The target is a helix-turn-helix transcriptional regulator from Sutterella wadsworthensis.

Target sequence: MTQTEHQQLKDYEFLRPAEAALYMRIGRTTLWRWAKERKSFPKPIKMGSTVTVFRRSELDAYLKSLEGERLAAS

Starting antibody Fv, with VH and VL each numbered sequentially: VH: EVQLVESGGGLVQPGGSLRLSCAASGFTISSYYMHWVRQSPGKGLEWVARIHTGYGDTRYADSVKGRFTISADTSKNTAYLQMNSLRAEDTAIYYCSREGSGSVVALAYWGQGTLVTVSS VL: DIQMTQSPILLSASVGDRVTITCRASQDIYNFLAWYQQRTNGSPRLLIYSASKLQSGVPSRFSGSRSGTDFTLTISSLQPEDEADYYCQQSVSSPLTFGAGTKVEIK

The two are predicted to dock like this:
Amino acid sequence: MTQTEHQQLKDYEFLRPAEAALYMRIGRTTLWRWAKERKSFPKPIKMGSTVTVFRRSELDAYLKSLEGERLAAS
Amino acid sequence: EVQLVESGGGLVQPGGSLRLSCAASGFTISSYYMHWVRQSPGKGLEWVARIHTGYGDTRYADSVKGRFTISADTSKNTAYLQMNSLRAEDTAIYYCSREGSGSVVALAYWGQGTLVTVSS
Amino acid sequence: DIQMTQSPILLSASVGDRVTITCRASQDIYNFLAWYQQRTNGSPRLLIYSASKLQSGVPSRFSGSRSGTDFTLTISSLQPEDEADYYCQQSVSSPLTFGAGTKVEIK
């Protein structure tokens, strides 16, 4: 994902799974695995039977928590 | 049950400052998005700011950026709106509101509002 | 910013009538649309979230629907206590924005 594409996603509050994966710089399979396995990972929001989204501010908070964990480990 | 009670409104001169409080009960404010929304005859309902202390998230309307600060004190379960450099166009009833839980991405609970009047 | 255009501004109807209020978003907001009721001297009250989902405690005569960027609030049989202002609101992006409102009057 280019810097411009990532910056455009910052304007959205809710991201579809493909967009959320791009925003997080991970694969879709990894996105869903983290959502299922990691208690600290943001829970997806279901918008009817066929639409699922992630809240960007929660993704940002999660990414920030990983940065703090990395620094503490070093 | 969920209750929100705003206070701190009143009459203030242009350029003045005021701090609004939103006392919350029935839930822990750090677990939810809290919003301030104002209402005036000229502009109708206008979103002002939001905070989620758990996620460290704050956002402001452009009309109040640099002048207003949203904050919360989790020990008092209270959200605040510090309003500085007040203008006549800030005159409104100010409501605090809480988003719903889970998939309820809407302003599910509202207080009764507190009136702010900015006048010479 | 996403503009929410509400119509009509004023609606006058009789008890028992089916009432329809519309709201159009200036861009795609998916299902992130809420409807609020505000009675005279009252605070806003959430009626519908996610375009079509009824909030707990709201009478079933209220319903919401979506067609693209057009959203509709319907009151299937207007009651005297439904006399109020009604607002739509998008929550897909900051700033959150409201429609200008629809006043519903009883004839």
């Amino acid at each position: 994902m280019t810097q411009t594409e990532h910056q455009q996603l910052k304007d959205y509050e809710f991201l579809r799974p493909a967009e959320a994966a791009l925003y997080m710089r991970i694969g879709r399979t990894t996105l869903w695995r983290w959502a299922k396995e990691r208690k600290s990972f943001p829970k997806p929001i279901k918008m009817g039977s066929t639409v699922t989204v992630f809240r960007r501010s929660e993704l940002d908070a999660y990414l920030k928590s990983l940065e703090g964990e990395r620094l503490a480990a070093s | 049950e969920v209750q929100l009670v705003e206070s701190g409104g009143g009459l203030v001169q242009p350029g003045g400052s005021l701090r609004l409080s939103c006392a919350a009960s029935g839930f822990t404010i750090s677990s939810y998005y809290m919003h301030w929304v104002r209402q005036s005859p000229g502009k109708g309902l206008e979103w002002v700011a939001r905070i989620h202390t758990g996620y460290g998230d704050t956002r402001y309307a452009d009309s109040v950026k640099g002048r207003f600060t949203i904050s919360a004190d989790t020990s008092k379960n209270t959200a605040y709106l510090q309003m500085n450099s007040l203008r006549a166009e800030d005159t409104a009833i100010y409501y605090c509101s809480r988003e719903g839980s889970g998939s309820v991405v809407a302003l599910a609970y509202w207080g009764q509002g507190t009136l702010v009047t900015v006048s010479s | 910013d996403i503009q929410m255009t509400q119509s009509p501004i004023l609606l006058s109807a009789s008890v028992g009538d089916r009432v329809t209020i519309t709201c159009r978003a200036s861009q795609d907001i998916y299902n992130f649309l809420a409807w609020y009721q505000q009675r005279t001297n009252g605070s806003p009250r959430l009626l519908i979230y996610s375009a079509s989902k009824l909030q707990s405690g709201v009478p079933s005569r209220f319903s919401g629907s979506r067609s693209g960027t057009d959203f509709t609030l319907t009151i299937s049989s207007l009651q005297p206590e439904d006399e109020a202002d009604y607002y739509c609101q998008q929550s897909v992006s900051s700033p959150l924005t409201f429609g200008a409102g629809t006043k519903v009057e009883i004839k």

All structures and effects on binding described here are computed predictions, not laboratory measurements.

Q: Would you expect VH Y33L to destabilise the binder–target complex?

A: Yes, the complex is likely much less stable. In CDR-H1, VH Tyr33 rests against target Arg55 and hydrogen bonds to target Ser57. Leucine has neither the ring nor the hydroxyl, which may explain the loss, though the variant cannot be placed reliably on the target.

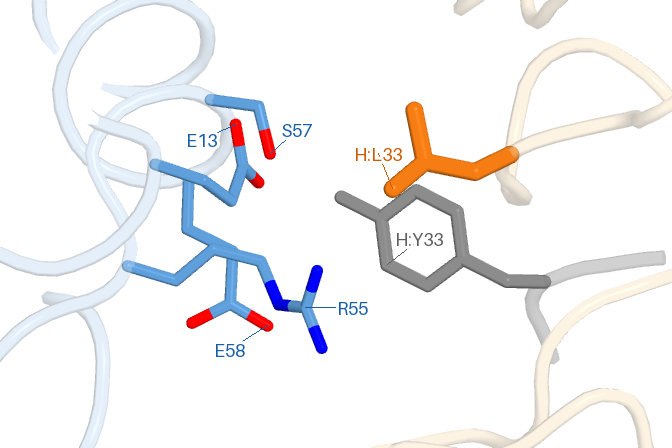
VH Y33L near target Glu13, Arg55, Ser57 and Glu58, with the old side chain gray, the new one orange and target residues blue. These views use one predicted model apiece and draw its polar contacts as dashes; only those that persist from model to model count as bonds in the text.

Q: Will the target be bound less tightly after VH E99D?

A: Yes, weaker binding is predicted. VH Glu99 in CDR-H3 forms a salt bridge with target Arg55. Aspartate keeps the charge but is one carbon shorter, so it may not reach; its modelled position is too uncertain to tell.

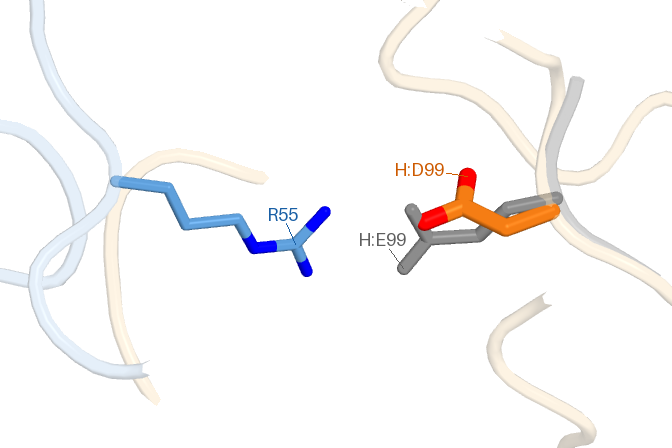
VH E99D, laid onto the earlier design's pose, beside target Arg55.

Q: True or false: relative to the current lead, VH Y55D would favor binding.

A: False; it is predicted to disfavor binding. VH Tyr55 in CDR-H2 lies against target Glu58 and Ala61 and hydrogen bonds to the glutamate. No dependable arrangement emerges for the variant, but aspartate plausibly gives up that packing while bringing negative charge toward an acidic residue.

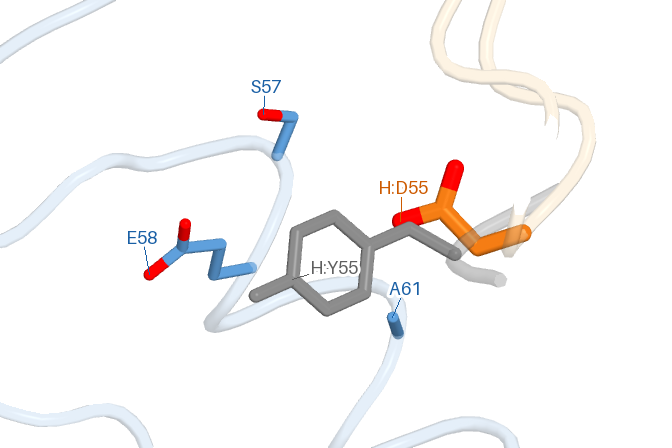
VH Y55D with target Ser57, Glu58 and Ala61.

Q: Suppose someone swapped in VL S50L. Would that be an upgrade for binding?

A: No, the prediction is more of a wash. VL Ser50 in CDR-L2 only grazes target Met47, and leucine finds no consistent contact, so the added hydrophobic surface seems to go unused.

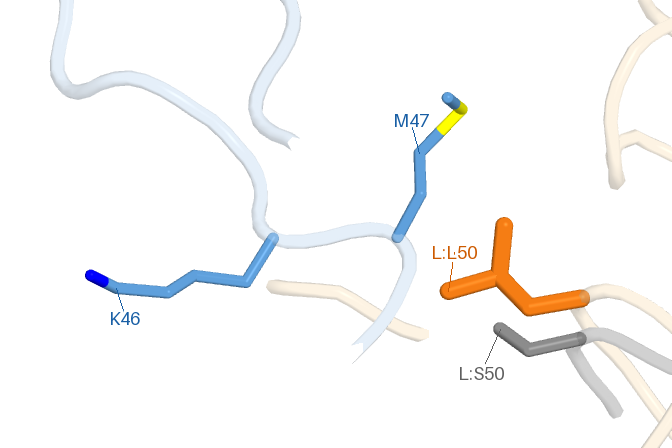
VL S50L with target Lys46 and Met47.

Q: Classify the effect of VL S93Y on affinity: enhancing, neutral or detrimental?

A: Neutral, as modelled. VL Ser93 in CDR-L3 brushes target Asp11 and Glu13. Tyrosine settles against target Tyr12, and VL Asn31 gains contact with target Met47, yet the extra packing brings no evident benefit. The starting design remains the current lead.

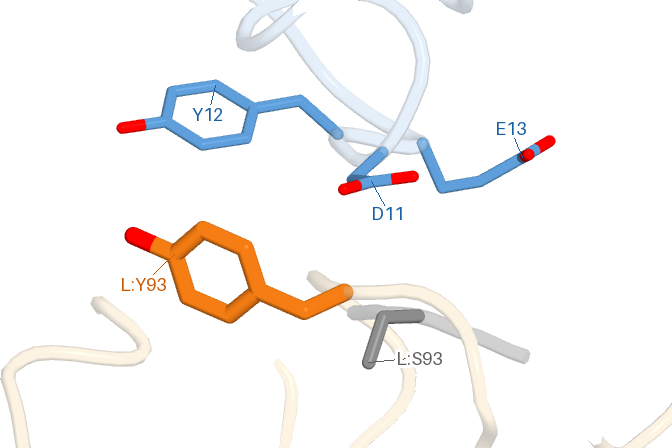
VL S93Y with target Asp11, Tyr12 and Glu13.

Q: Would trading the current lead for the VH D57S variant improve binding?

A: Yes, an improvement is predicted, and this variant becomes the current lead. Old and new residues in this CDR-H2 position both make only glancing contact with target Ser57, but VH Tyr33 gains a hydrogen bond to target Glu58. Removing a negative charge may make that glutamate easier to accommodate.

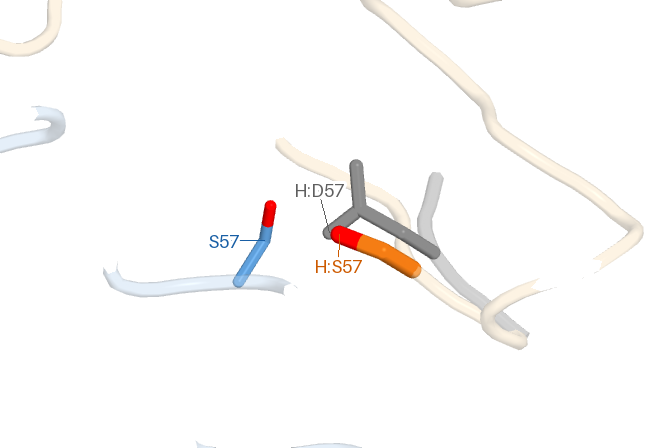
VH D57S beside target Ser57.

Q: Would you expect VH Y55K to destabilise the complex?

A: Yes, it is likely destabilised. Lysine contacts target Glu58 and forms a salt bridge with it, but loses tyrosine's packing against target Ala61. VH Arg50 replaces VH Tyr33 in hydrogen bonding to target Ser57, and VL Ser93 gains a bond to the backbone of target Asp11. These polar gains apparently cannot make up for the lost ring.

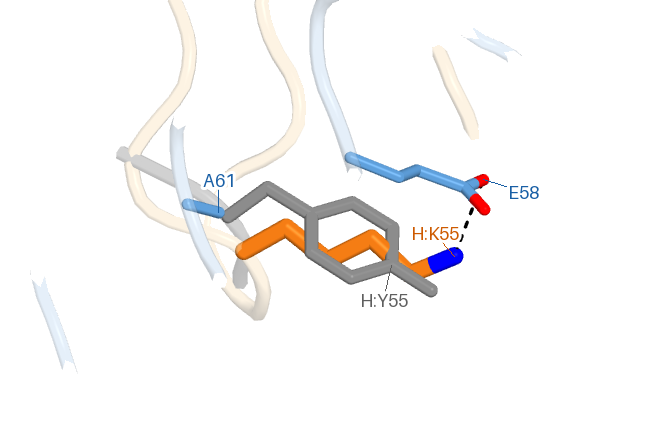
VH Y55K with target Glu58 and Ala61.

Q: Will the target be bound less tightly after VH Y33T?

A: Yes, far less tightly, according to the prediction. In the current lead, VH Tyr33 leans on target Arg55 and hydrogen bonds to target Ser57 and Glu58. The variant has no trustworthy placement, but threonine is probably too short to deliver its hydroxyl there or cover the arginine.

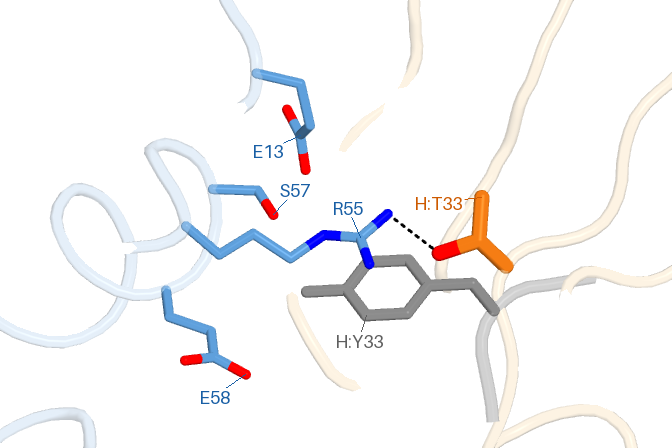
VH Y33T with target Glu13, Arg55, Ser57 and Glu58.

Q: True or false: VH Y33R would favor binding.

A: False; it is expected to disfavor binding strongly. Arginine is long and can donate hydrogen bonds, but it would put positive charge where the tyrosine ring meets target Arg55. Repulsion is only an inference, since the variant's contacts remain unresolved.

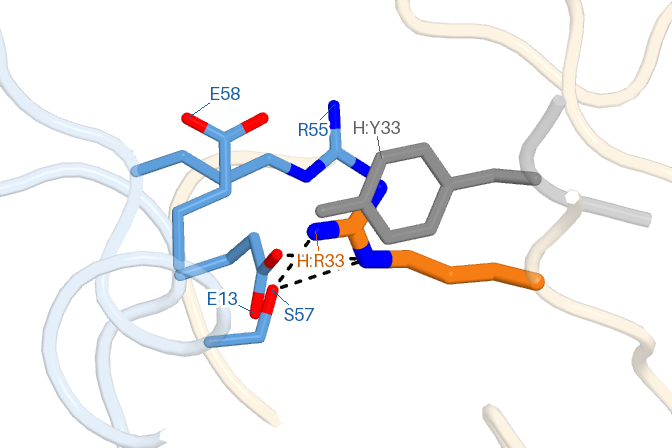
VH Y33R with target Glu13, Arg55, Ser57 and Glu58.

Q: Suppose someone swapped in VH R50K. Would that be an upgrade?

A: No, a predicted downgrade. At this CDR-H2 position, lysine keeps the salt bridge to target Glu13 and stays near target Arg55, though no longer near target Arg56. VH Tyr33 loses its hydrogen bond to target Glu58, while VH Tyr55 bonds to that residue and VL Gln27 to target Tyr12. Arginine's broad, flat end may fit better, but these mixed changes do not settle the cause.

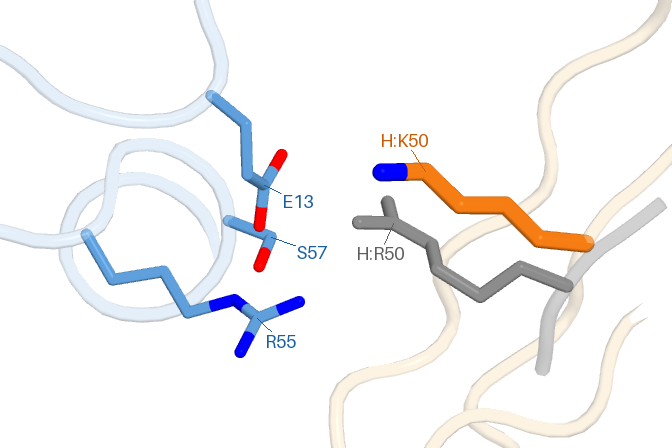
VH R50K with target Glu13, Arg55 and Ser57.

Q: Is the effect of VL F32W on affinity enhancing, neutral or detrimental?

A: Detrimental, as computed. VL Phe32 in CDR-L1 sits against target Phe14, Met47 and Val53, and tryptophan touches the same residues. The contacts do not explain the decline, though the larger ring may crowd this hydrophobic patch.

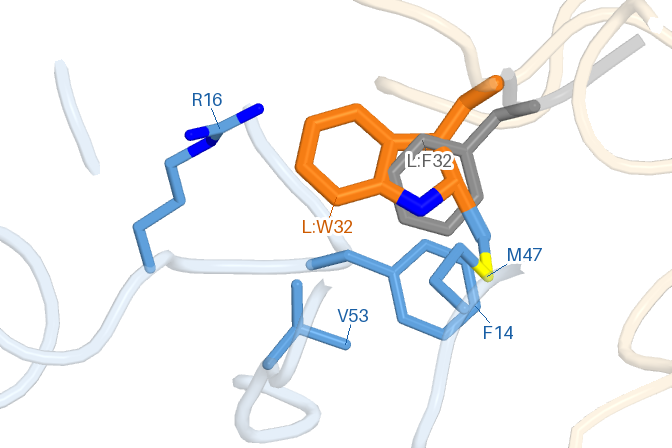
VL F32W with target Phe14, Arg16, Met47 and Val53.

Q: Would moving to the VL P95R variant improve binding?

A: Yes, it is a predicted improvement and becomes the current lead. Neither proline nor arginine at this CDR-L3 position touches the target consistently, but neighboring VL Ser94 now packs against target Glu13. The benefit may be indirect, through a freer backbone or added positive charge toward an acidic stretch of the target.

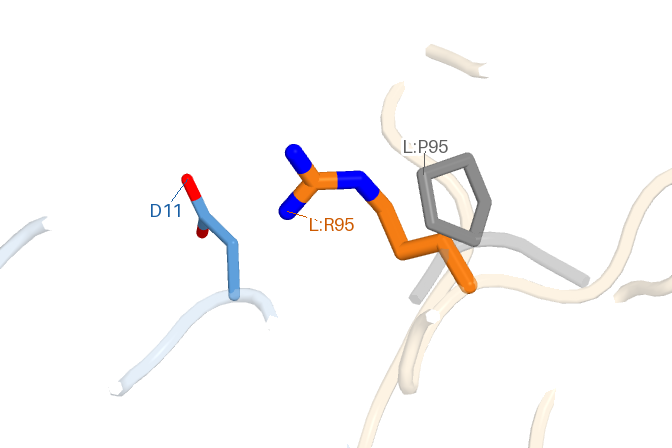
VL P95R with target Asp11.

Q: Would you expect VL F32G to destabilise the complex?

A: No, the complex is likely stabilised, and the swap joins the current lead. Glycine gives up the ring's packing against target Phe14, Met47 and Val53, only skimming the methionine. However, VL Asn31 and VL Ser50 now press against target Met47, and VH Val105 shifts from that residue to target Ile45. VL Ser94 loses its packing against target Glu13. Together with the tryptophan result, this suggests that less bulk lets the surrounding loops fit more closely.

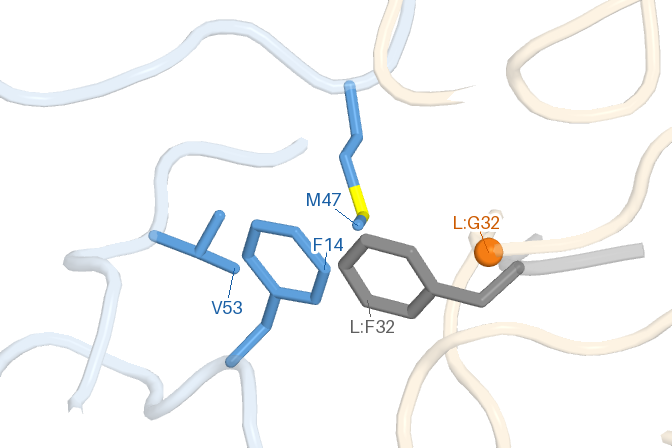
VL F32G with target Phe14, Met47 and Val53.

Q: Will the target be bound less tightly after VL S94Q?

A: No, predicted binding is about equally tight. VL Ser94 in CDR-L3 hydrogen bonds to target Arg56 and the backbones of target Lys10 and Asp11. Glutamine keeps the arginine bond and the backbone-to-backbone bond with target Asp11, trading the others for packing against that aspartate in a seemingly even exchange.

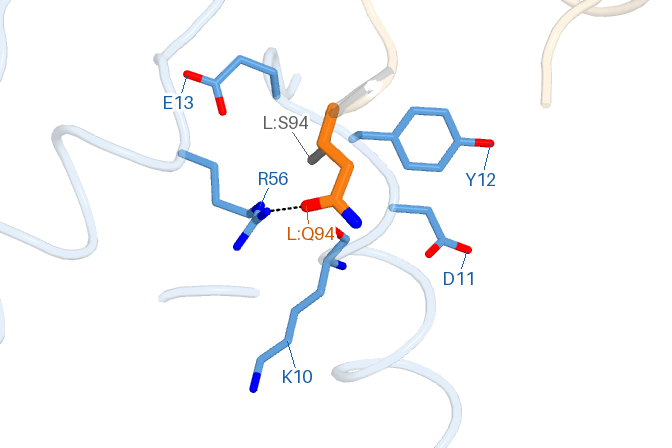
VL S94Q with target Lys10, Asp11, Tyr12, Glu13 and Arg56.

Q: True or false: relative to the current lead, VH V105I would favor binding.

A: False; modelled binding is essentially unaffected. VH Val105 in CDR-H3 nestles against target Phe14 and Ile45, whereas isoleucine meets target Phe14 and Met47. Elsewhere, VL Ser94 gains packing against target Asp11, and VH Arg50 approaches the like-charged target Arg56. One hydrophobic contact appears to substitute for another.

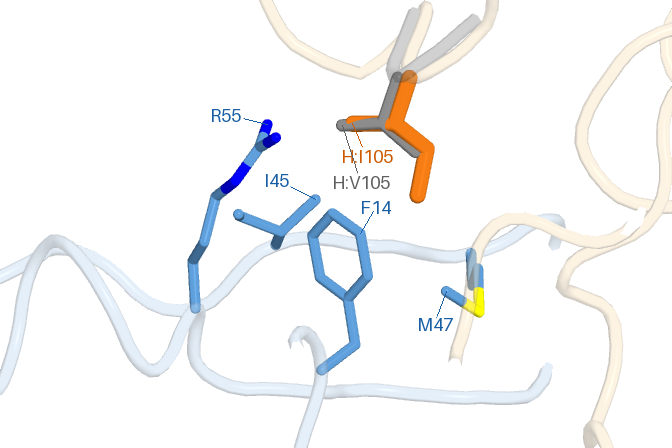
VH V105I with target Phe14, Ile45, Met47 and Arg55.

Q: Suppose someone swapped in VH Y55F. Would that be an upgrade?

A: No, it is predicted to be a wash. Phenylalanine covers target Glu58 and Ala61 just as tyrosine does. Since aspartate and lysine both fare worse here, the ring seems to matter more than the hydroxyl.

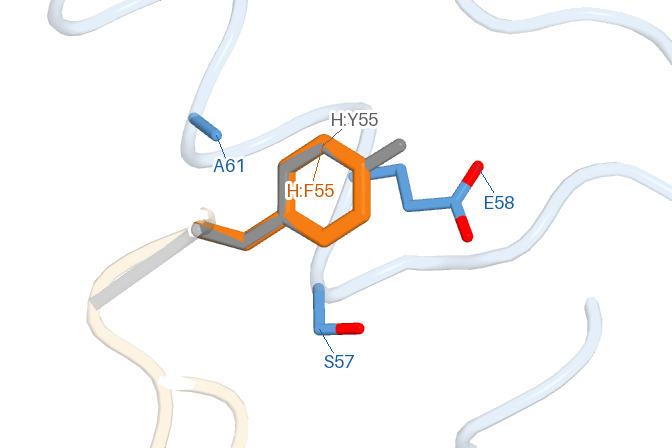
VH Y55F with target Ser57, Glu58 and Ala61.

Q: Classify the effect of VL S94R on affinity: enhancing, neutral or detrimental?

A: Neutral, by prediction. Of serine's hydrogen bonds, only the backbone-to-backbone link with target Asp11 survives. Arginine lies along target Asp11, Glu13 and Arg56, and that packing may offset both the lost bonds and the nearby positive charge of target Arg56.

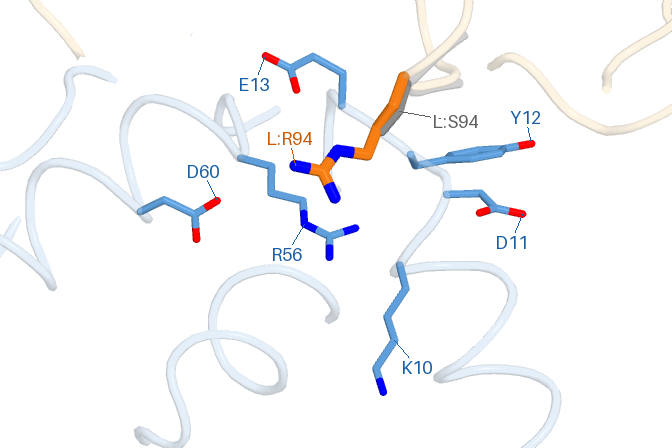
VL S94R with target Lys10, Asp11, Tyr12, Glu13, Arg56 and Asp60.

Q: Would trading the current lead for the VL K53Y variant improve binding?

A: No, the computed change is lateral, so the current lead stands. VL Lys53 in CDR-L2 rests on target Gly48. Tyrosine keeps that contact and adds a hydrogen bond to the backbone of target Ser49, which may do little more than replace a bond to water.

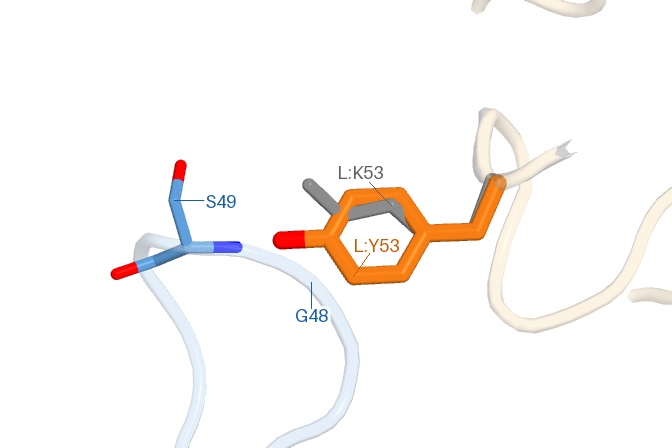
VL K53Y with target Gly48 and Ser49.

The best design overall carries VH D57S + VL P95R + VL F32G and is predicted to bind far better than the starting design, with a confidently modelled interface.

Its sequence: VH: EVQLVESGGGLVQPGGSLRLSCAASGFTISSYYMHWVRQSPGKGLEWVARIHTGYGSTRYADSVKGRFTISADTSKNTAYLQMNSLRAEDTAIYYCSREGSGSVVALAYWGQGTLVTVSS VL: DIQMTQSPILLSASVGDRVTITCRASQDIYNGLAWYQQRTNGSPRLLIYSASKLQSGVPSRFSGSRSGTDFTLTISSLQPEDEADYYCQQSVSSRLTFGAGTKVEIK

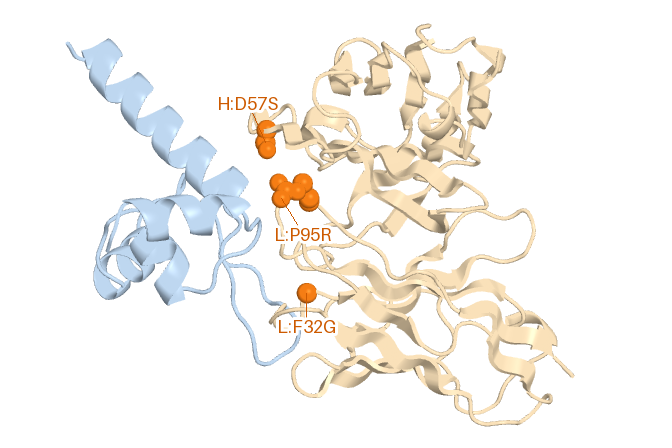
The whole final complex, with the target pale blue, the binder pale orange and side chains that differ from the start as orange spheres.

Against this target, the predictions favor a binder built around target Arg55, with VH Tyr33 covering it while hydrogen bonding to target Ser57, and VH Glu99 supplying a salt bridge. They prefer arginine at VH 50 opposite target Glu13, an aromatic ring at VH 55 against target Glu58 and Ala61, and valine or isoleucine at VH 105 against target Phe14.

Glycine is favored at VL 32, where it appears to let VL Asn31 and VL Ser50 close in on target Met47. VL Val92 and VL Ser94 hold the target's Asp11 to Phe14 stretch through backbone hydrogen bonds, which may be why the side chain at VL 94 can vary. Serine at VH 57 and arginine at VL 95 are also favored despite little direct contact.

The predictions argue against replacing VH Tyr33, shortening VH Glu99, using lysine at VH 50, putting a charged residue at VH 55 or enlarging the ring at VL 32. Added contacts alone, as with tyrosine at VL 53 or VL 93, bring no expected gain.